How can a small protein grip a surface where greasy side chains lie beside charged ones? This site on a putative cyclase from Chlorobiaceae combines leucine, valine, phenylalanine and proline with loops bearing aspartate and arginine. Covering hydrocarbon is generally favorable, but pulling a charge out of water is costly unless it finds a partner.

Target sequence: MRVIDLTHTIEPGMPVYPGTPEPEFQPLATLDKEGFAEQLITLSSHTGTHIDLPAHIFPDRSFPDVFSVEQFTGKGVVMDVRDAAGGVISKELLKPFSALIGSCDFLLLCSGWSDYWGWPDYFRGYPVFSVEAAHWLTGFELKGIGVDMISVDLPDAVDLPVHRKLLGKGIVLIENLTALSSLPDSPFTFCAFPLKIAGAEASPIRAVALVG

Starting minibinder, 63 residues: MAKIYTSKELFERFMKRYHDNFGLSKEAVREIAIAEMERRQGVDLSDWSEDDDDEVEYEFRFR

In silico complex, binder last:
């Protein structure tokens, strides 16, 4: 069994969604003084590679301690969307893959945008779901959808229409994935477990693919 | 890297990826193959078949 790490490092100066706080690392103990190391880590629930739950959009849906843990793992497939016409992940692009999408729990879309991690271009120009495509995907038994981009919505989206369509049907969203181009053409188990934080609408995760 | 394939060779590669790995039917794999070839090559291939003439060749990249 191989484990492929699909997670960006959380570190000072990393990309953060515009207008949100950067991660902070405050020493509480150091080896030189206390003989052991400990730090206080302050993160947004949406820092780095993370999972969005329905409570991100819908205020009356509690998470993550309400979900069965099985929601966060399952059969994964990866689709290459680098060549999407006009930068749109359309229903027409996805429809020929209906049987493949219907065979998995997690659909991961490789845009190649992880190559821009740490650069200004990361925040714009990525392929965007059409709302029609998002709606069409809600007809499947997906546990989640993952992307190697900052968001599933346009950079300036105010009402987050793609988030609303998908999270409203209980399809969790994984954002800021990396290394999707290294995934095999064969089936893998995808894992995207949030920290078990009472009432949280999202969590940083260690996203992985288990192969073999 | 793009390579040169006959229709039969292309279909065999799509069958390995989607039928052998995911259990998709031959018909489902053909639908994927046509869509991917049309998207990446910019031509109408709705009548394409794995049994088409071996003299017709395609440049294609799978990764």
């Amino acid at each position: 069994m191989r484990v492929i790490d699909l997670t960006h490092t959380i570190e000072p100066g990393m990309p953060v969604y515009p207008g949100t706080p950067e991660p902070e690392f405050q020493p509480l103990a150091t080896l030189d003084k206390e003989g052991f190391a400990e730090q206080l880590i302050t993160l947004s629930s949406h820092t780095g590679t993370h999972i969005d739950l329905p409570a991100h959009i819908f205020p009356d849906r509690s998470f993550p301690d309400v979900f069965s843990v099985e929601q966060f793992t399952g059969k994964g497939v990866v689709m290459d969307v680098r060549d999407a016409a006009g930068g749109v992940i359309s229903k027409e692009l996805l429809k020929p893959f209906s049987a493949l999408i219907g065979s998995c729990d997690f659909l991961l879309l490789c845009s190649g945008w992880s190559d821009y991690w740490g650069w200004p271009d990361y925040f714009r120009g990525y392929p965007v779901f059409s709302v029609e495509a998002a709606h069409w995907l809600t007809g499947f038994e997906l546990k989640g959808i993952g992307v190697d981009m900052i968001s599933v919505d346009l950079p300036d989206a105010v009402d987050l229409p793609v988030h609303r369509k998908l999270l409203g049907k209980g399809i969790v969203l994984i954002e800021n994935l990396t290394a999707l181009s290294s995934l095999p053409d064969s089936p893998f188990t995808f894992c995207a477990f949030p920290l078990k934080i009472a009432g949280a609408e999202a969590s940083p995760i260690r996203a992985v693919a288990l192969v073999g | 890297m793009a390579k040169i394939y006959t229709s039969k060779e292309l279909f065999e590669r799509f069958m390995k990826r989607y039928h052998d790995n995911f259990g998709l039917s031959k018909e489902a794999v053909r639908e994927i193959a046509i869509a991917e070839m049309e998207r990446r090559q910019g031509v109408d291939l709705s009548d394409w078949s794995e049994d088409d003439d071996d003299e017709v060749e395609y440049e294609f990249r799978f990764r």

All structures and outcomes here are computed, and none has been checked by experiment.

## Trial 1: Position 22

Q: In helix 1, binder F22 lies against target K75, V77, L100, D185, S186 and P187. What does F22->V do?

A: It is predicted to diminish binding. Valine reaches only L100 and P187, so it is probably too short to span the patch. The starting design remains the current lead.

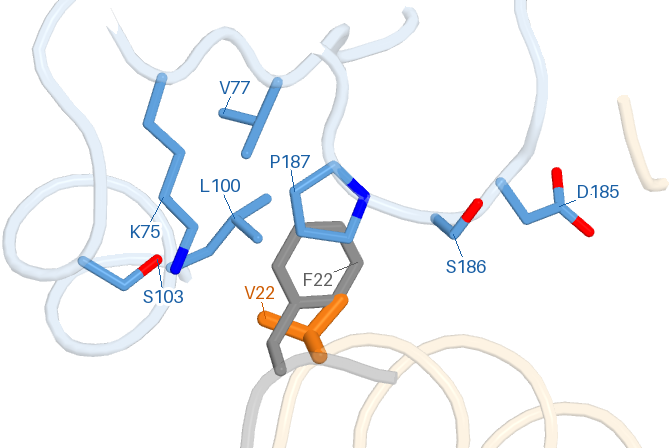
F22->V beside target V77, L100 and P187, with the old side chain gray, the new one orange and target residues blue. Dashes in these pictures mark polar contacts in a single prediction; the description keeps to bonds found in a majority of the models.

## Trial 2: Positions 38 and 41

Q: Binder E38 and Q41, in helix 2, have no lasting contact with the target. How does E38->K/Q41->T fare?

A: The pair is predicted to boost binding and is carried forward. Neither new residue engages the target, so contacts do not explain the gain.

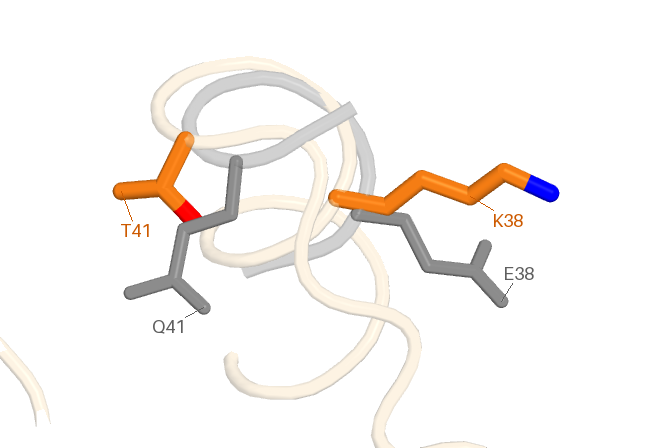
E38->K/Q41->T, with no target residue near enough to draw.

## Trial 3: Position 21

Q: Binder N21, in helix 1, hydrogen-bonds to the backbone of target D185 and touches S186. What follows from N21->G?

A: Predicted binding gets a boost, and glycine joins the current lead. It only grazes target D185, S186 and P187, while binder F22 gives up P187 and gains a backbone-to-backbone hydrogen bond with D185. Removing the side chain may let the helix settle closer to this loop.

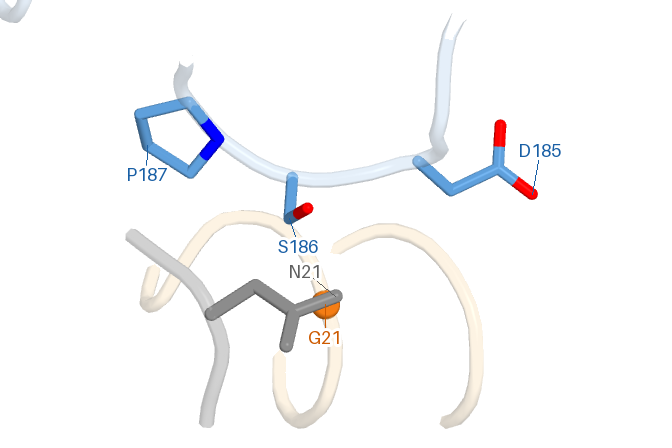
N21->G beside target D185, S186 and P187.

## Trial 4: Positions 22 and 32

Q: Binder F22 now covers target V77, L100, D185 and S186, while I32 in helix 2 meets target F97. What about F22->L/I32->W?

A: Together they are predicted to diminish binding sharply and are dropped. The binder cannot be placed reliably, leaving new contacts unknown. Either the lost ring at 22 or the added bulk at 32 could be responsible.

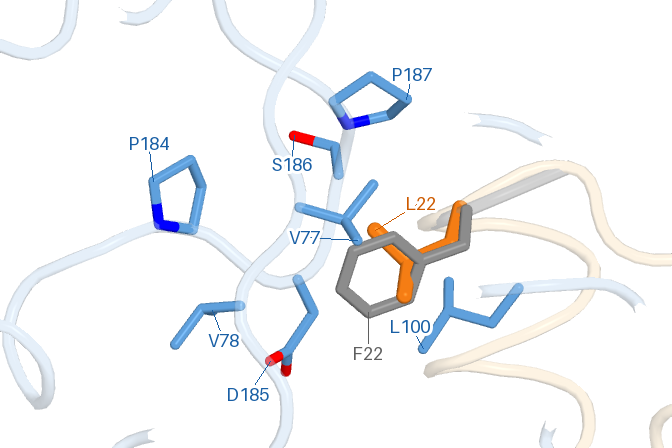
F22->L overlaid on the earlier pose, near target V77, L100 and D185.

## Trial 5: Positions 21 and 22

Q: Binder G21 skims the target's D185 loop, and F22 bridges that loop and L100. Where does G21->Q/F22->V lead?

A: Modelled binding is greatly diminished, so the current lead stands. No dependable arrangement emerges. Valine has already fared poorly in the starting design, but glutamine's share cannot be separated.

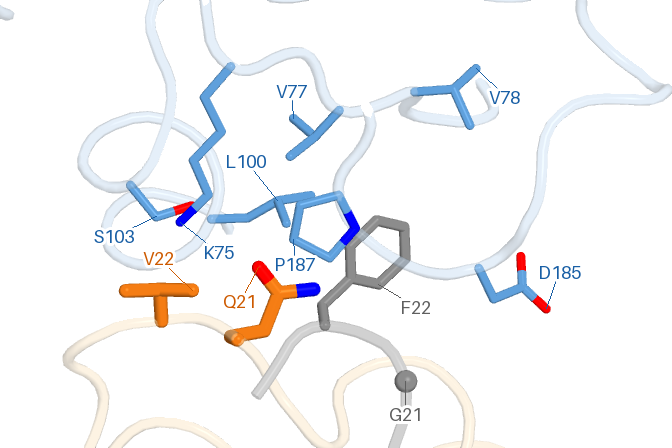
G21->Q/F22->V overlaid on the earlier pose, near target V77, L100 and D185.

## Trial 6: Positions 22 and 35

Q: Binder F22 rests on target V77 and L100, and A35 in helix 2 on target P96. What comes of F22->W/A35->S?

A: The combination is predicted to diminish binding steeply, and neither substitution stays. Tryptophan adds target V78, P187 and F188, and serine still meets P96, so the contacts offer no clear explanation. The larger ring may fit awkwardly, or the hydroxyl may suit proline poorly.

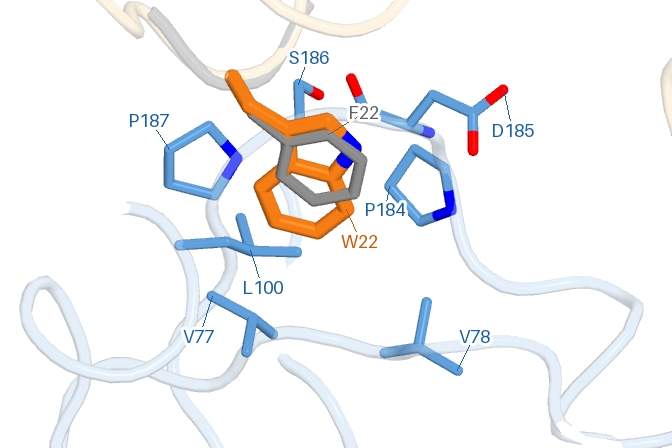
F22->W among target V77, V78, L100 and P187.

## Trial 7: Position 21

Q: Binder G21 lightly brushes target D185, S186 and P187. What should we expect of G21->R?

A: Arginine is predicted to diminish binding, so glycine stays. R21 forms a salt bridge with target D185, but binder F22 loses its backbone hydrogen bond and binder R40 its salt bridge to target D83. Accommodating the side chain may cost more than the new charge pair returns.

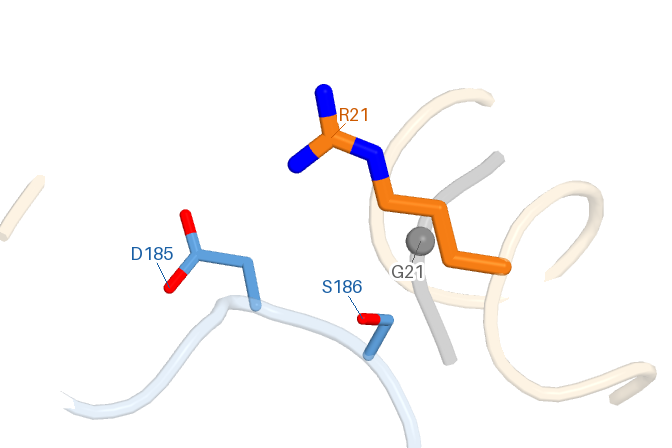
G21->R beside target D185 and S186.

## Trial 8: Positions 39 and 40

Q: In helix 2, binder R39 and R40 both form salt bridges with target D83, and R39 also touches L93. How does R39->N/R40->H perform?

A: Binding is predicted to diminish greatly, and both arginines are retained. N39 hardly reaches D83 or L93, while H40 hydrogen-bonds to D83. Shorter, largely neutral side chains probably complement the aspartate less well.

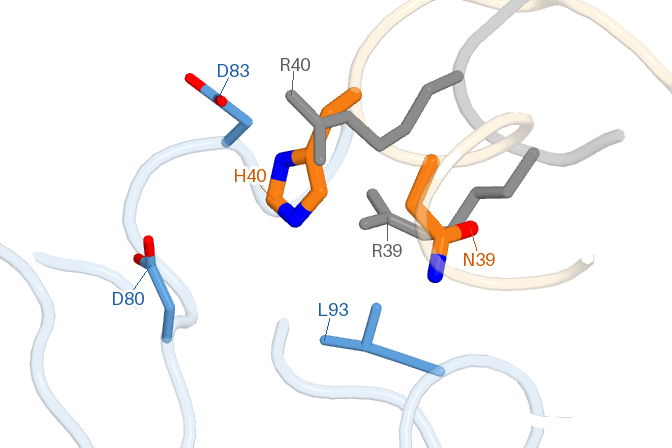
R39->N/R40->H near target D80, D83 and L93.

## Trial 9: Positions 24 and 40

Q: Binder L24, in a loop, sits against target A99 and L100, and R40 pairs with target D83. What happens with L24->V/R40->A?

A: This pair is set aside because it is predicted to diminish binding severely. The binder's placement becomes uncertain. Reduced nonpolar reach, the missing charge or both may be the cause.

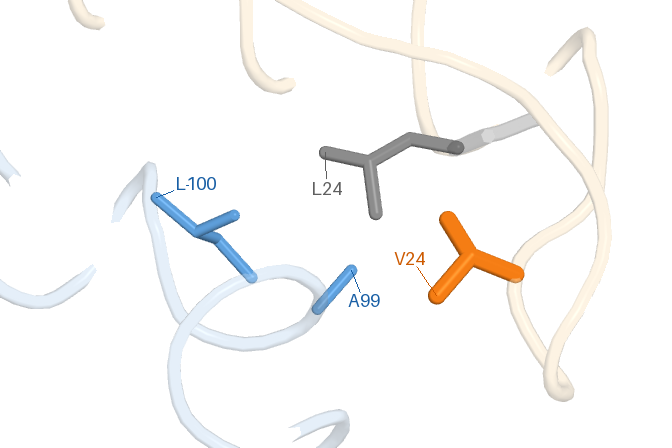
L24->V overlaid on the earlier pose, beside target A99 and L100.

## Trial 10: Position 21

Q: Binder G21 makes only glancing contact with the target's D185 loop. What does G21->H bring?

A: Histidine is predicted to diminish binding markedly and is not kept. It leans on target D185 and S186, the binder shifts, and F22's backbone hydrogen bond disappears. Asparagine, arginine and histidine all trail glycine, suggesting that a side chain here hinders the fit.

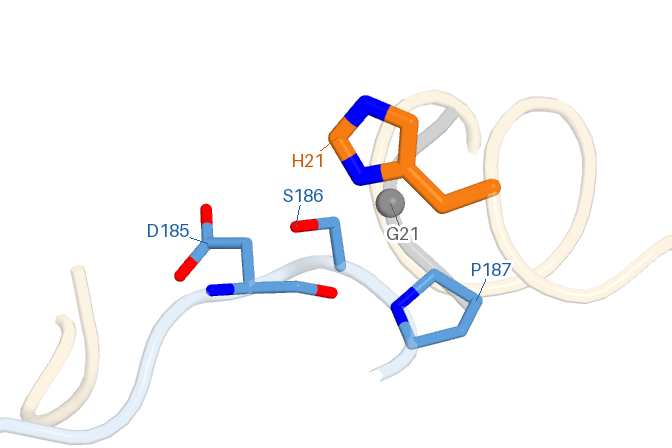
G21->H beside target D185, S186 and P187.

## Trial 11: Positions 28 and 32

Q: In helix 2, binder A28 just reaches target A99, and I32 lies on target F97. What is the effect of A28->L/I32->R?

A: Computed binding is heavily diminished, leaving the current lead unchanged. There is no trustworthy model of this complex. A charge against the nonpolar patch, or crowding by leucine, might account for the loss.

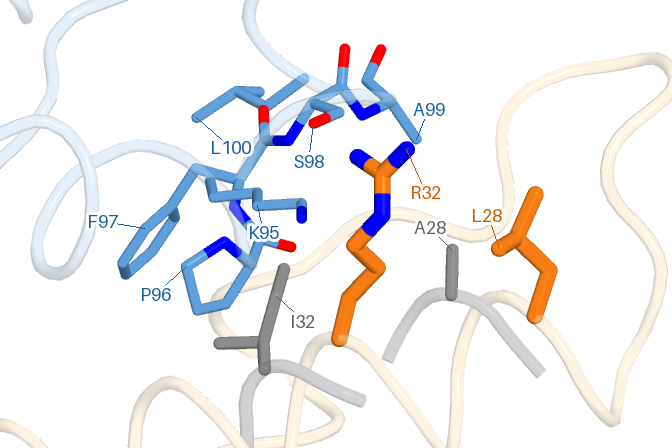
A28->L/I32->R overlaid on the earlier pose, near target P96, F97 and A99.

## Trial 12: Position 39

Q: Binder R39 pairs with target D83 and lies along L93. How does R39->H compare?

A: It is predicted to diminish binding, so arginine remains. Histidine scarcely meets D83 and loses L93, which suggests that arginine's length, charge or both are useful.

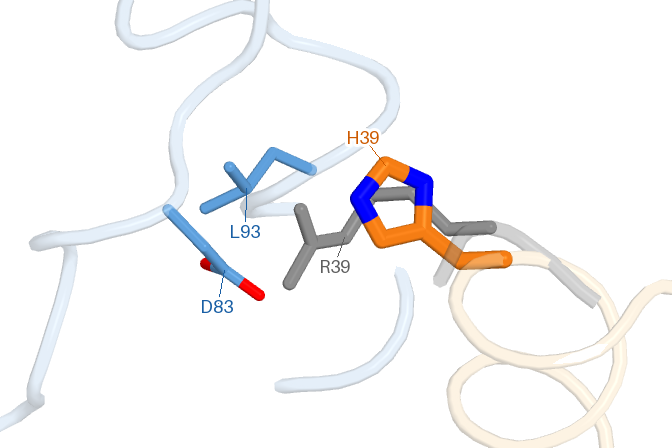
R39->H near target D83 and L93.

## Trial 13: Positions 4 and 33

Q: Binder I4, in strand 1, and A33, in helix 2, make no persistent target contact. What results from I4->P/A33->F?

A: These substitutions are predicted to boost binding, and both enter the current lead. Neither engages the target. Elsewhere, binder R63 gains a salt bridge with target D83, R39 trades its own for a hydrogen bond to D83's backbone, and F22 regains target P187 but loses its backbone bond. An indirect effect on the binder's shape is plausible.

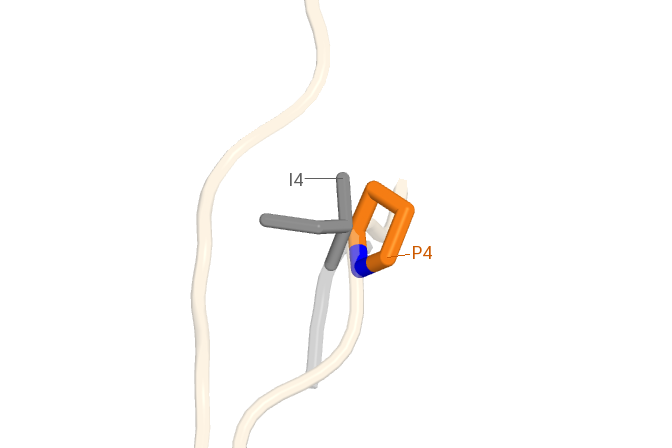
I4->P, with no target residue close enough to show.

## Trial 14: Positions 17 and 31

Q: Binder R17, in helix 1, forms a salt bridge with target D185, and E31, in helix 2, touches target P96. What does R17->I/E31->D do?

A: Predicted binding is strongly diminished, and the pair is discarded. Isoleucine touches D185 without pairing its charge, although binder R13 steps in, and aspartate only skims P96. Either loss could matter.

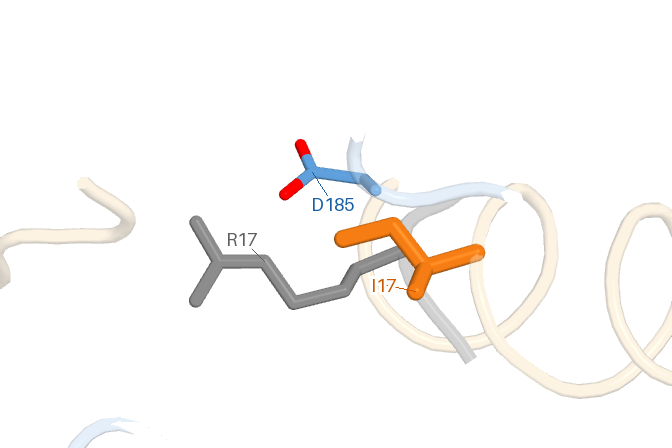
R17->I beside target D185.

## Trial 15: Position 34

Q: Binder I34, in helix 2, has no regular target partner. How does I34->V turn out?

A: Predicted binding is essentially unchanged, and isoleucine stays. Valine also lies outside the interface, probably explaining the indifference.

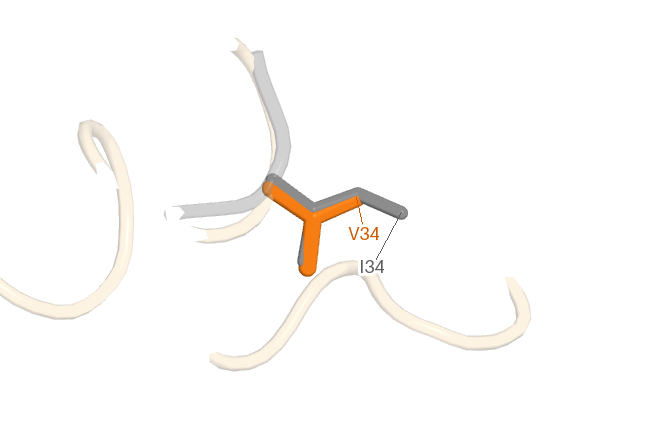
I34->V, with no target residue within drawing range.

## What the target wants

The best design carries I4->P/N21->G/A33->F/E38->K/Q41->T and is predicted to bind far better than the start.

Final sequence: MAKPYTSKELFERFMKRYHDGFGLSKEAVREIFIAEMKRRTGVDLSDWSEDDDDEVEYEFRFR

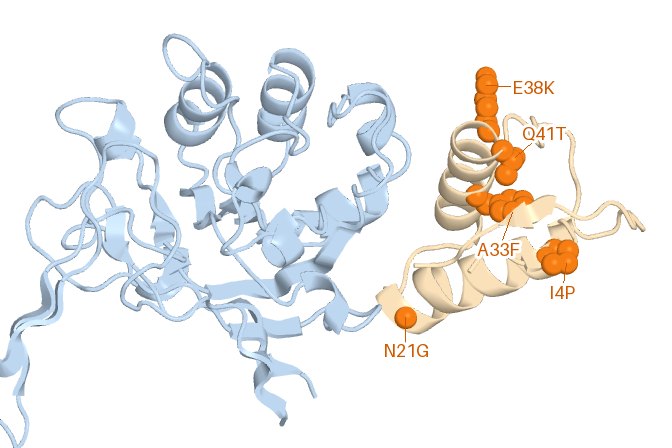
The final complex, with the target pale blue, the binder pale orange and side chains that differ from the start as orange spheres.

The predictions favor a nonpolar center, with binder F22 on target V77, L100 and the D185 loop, and glycine beside it at 21. Binder L24 covers target A99 and L100, Y18 and I32 meet target F97, and E31 and A35 meet target P96, although none of these is tested alone. Around this center, the predictions favor long, positive side chains: binder R17 at target D185, and R39, R40 and R63 at target D83.

They disfavor a side chain at 21, valine at 22 and histidine at 39. Paired substitutions also caution against leucine or tryptophan at 22, bulk or charge at 32, and shortening 17, 24, 31 or 40. Extra contacts alone do not ensure better predicted binding, and positions outside the interface deserve attention too.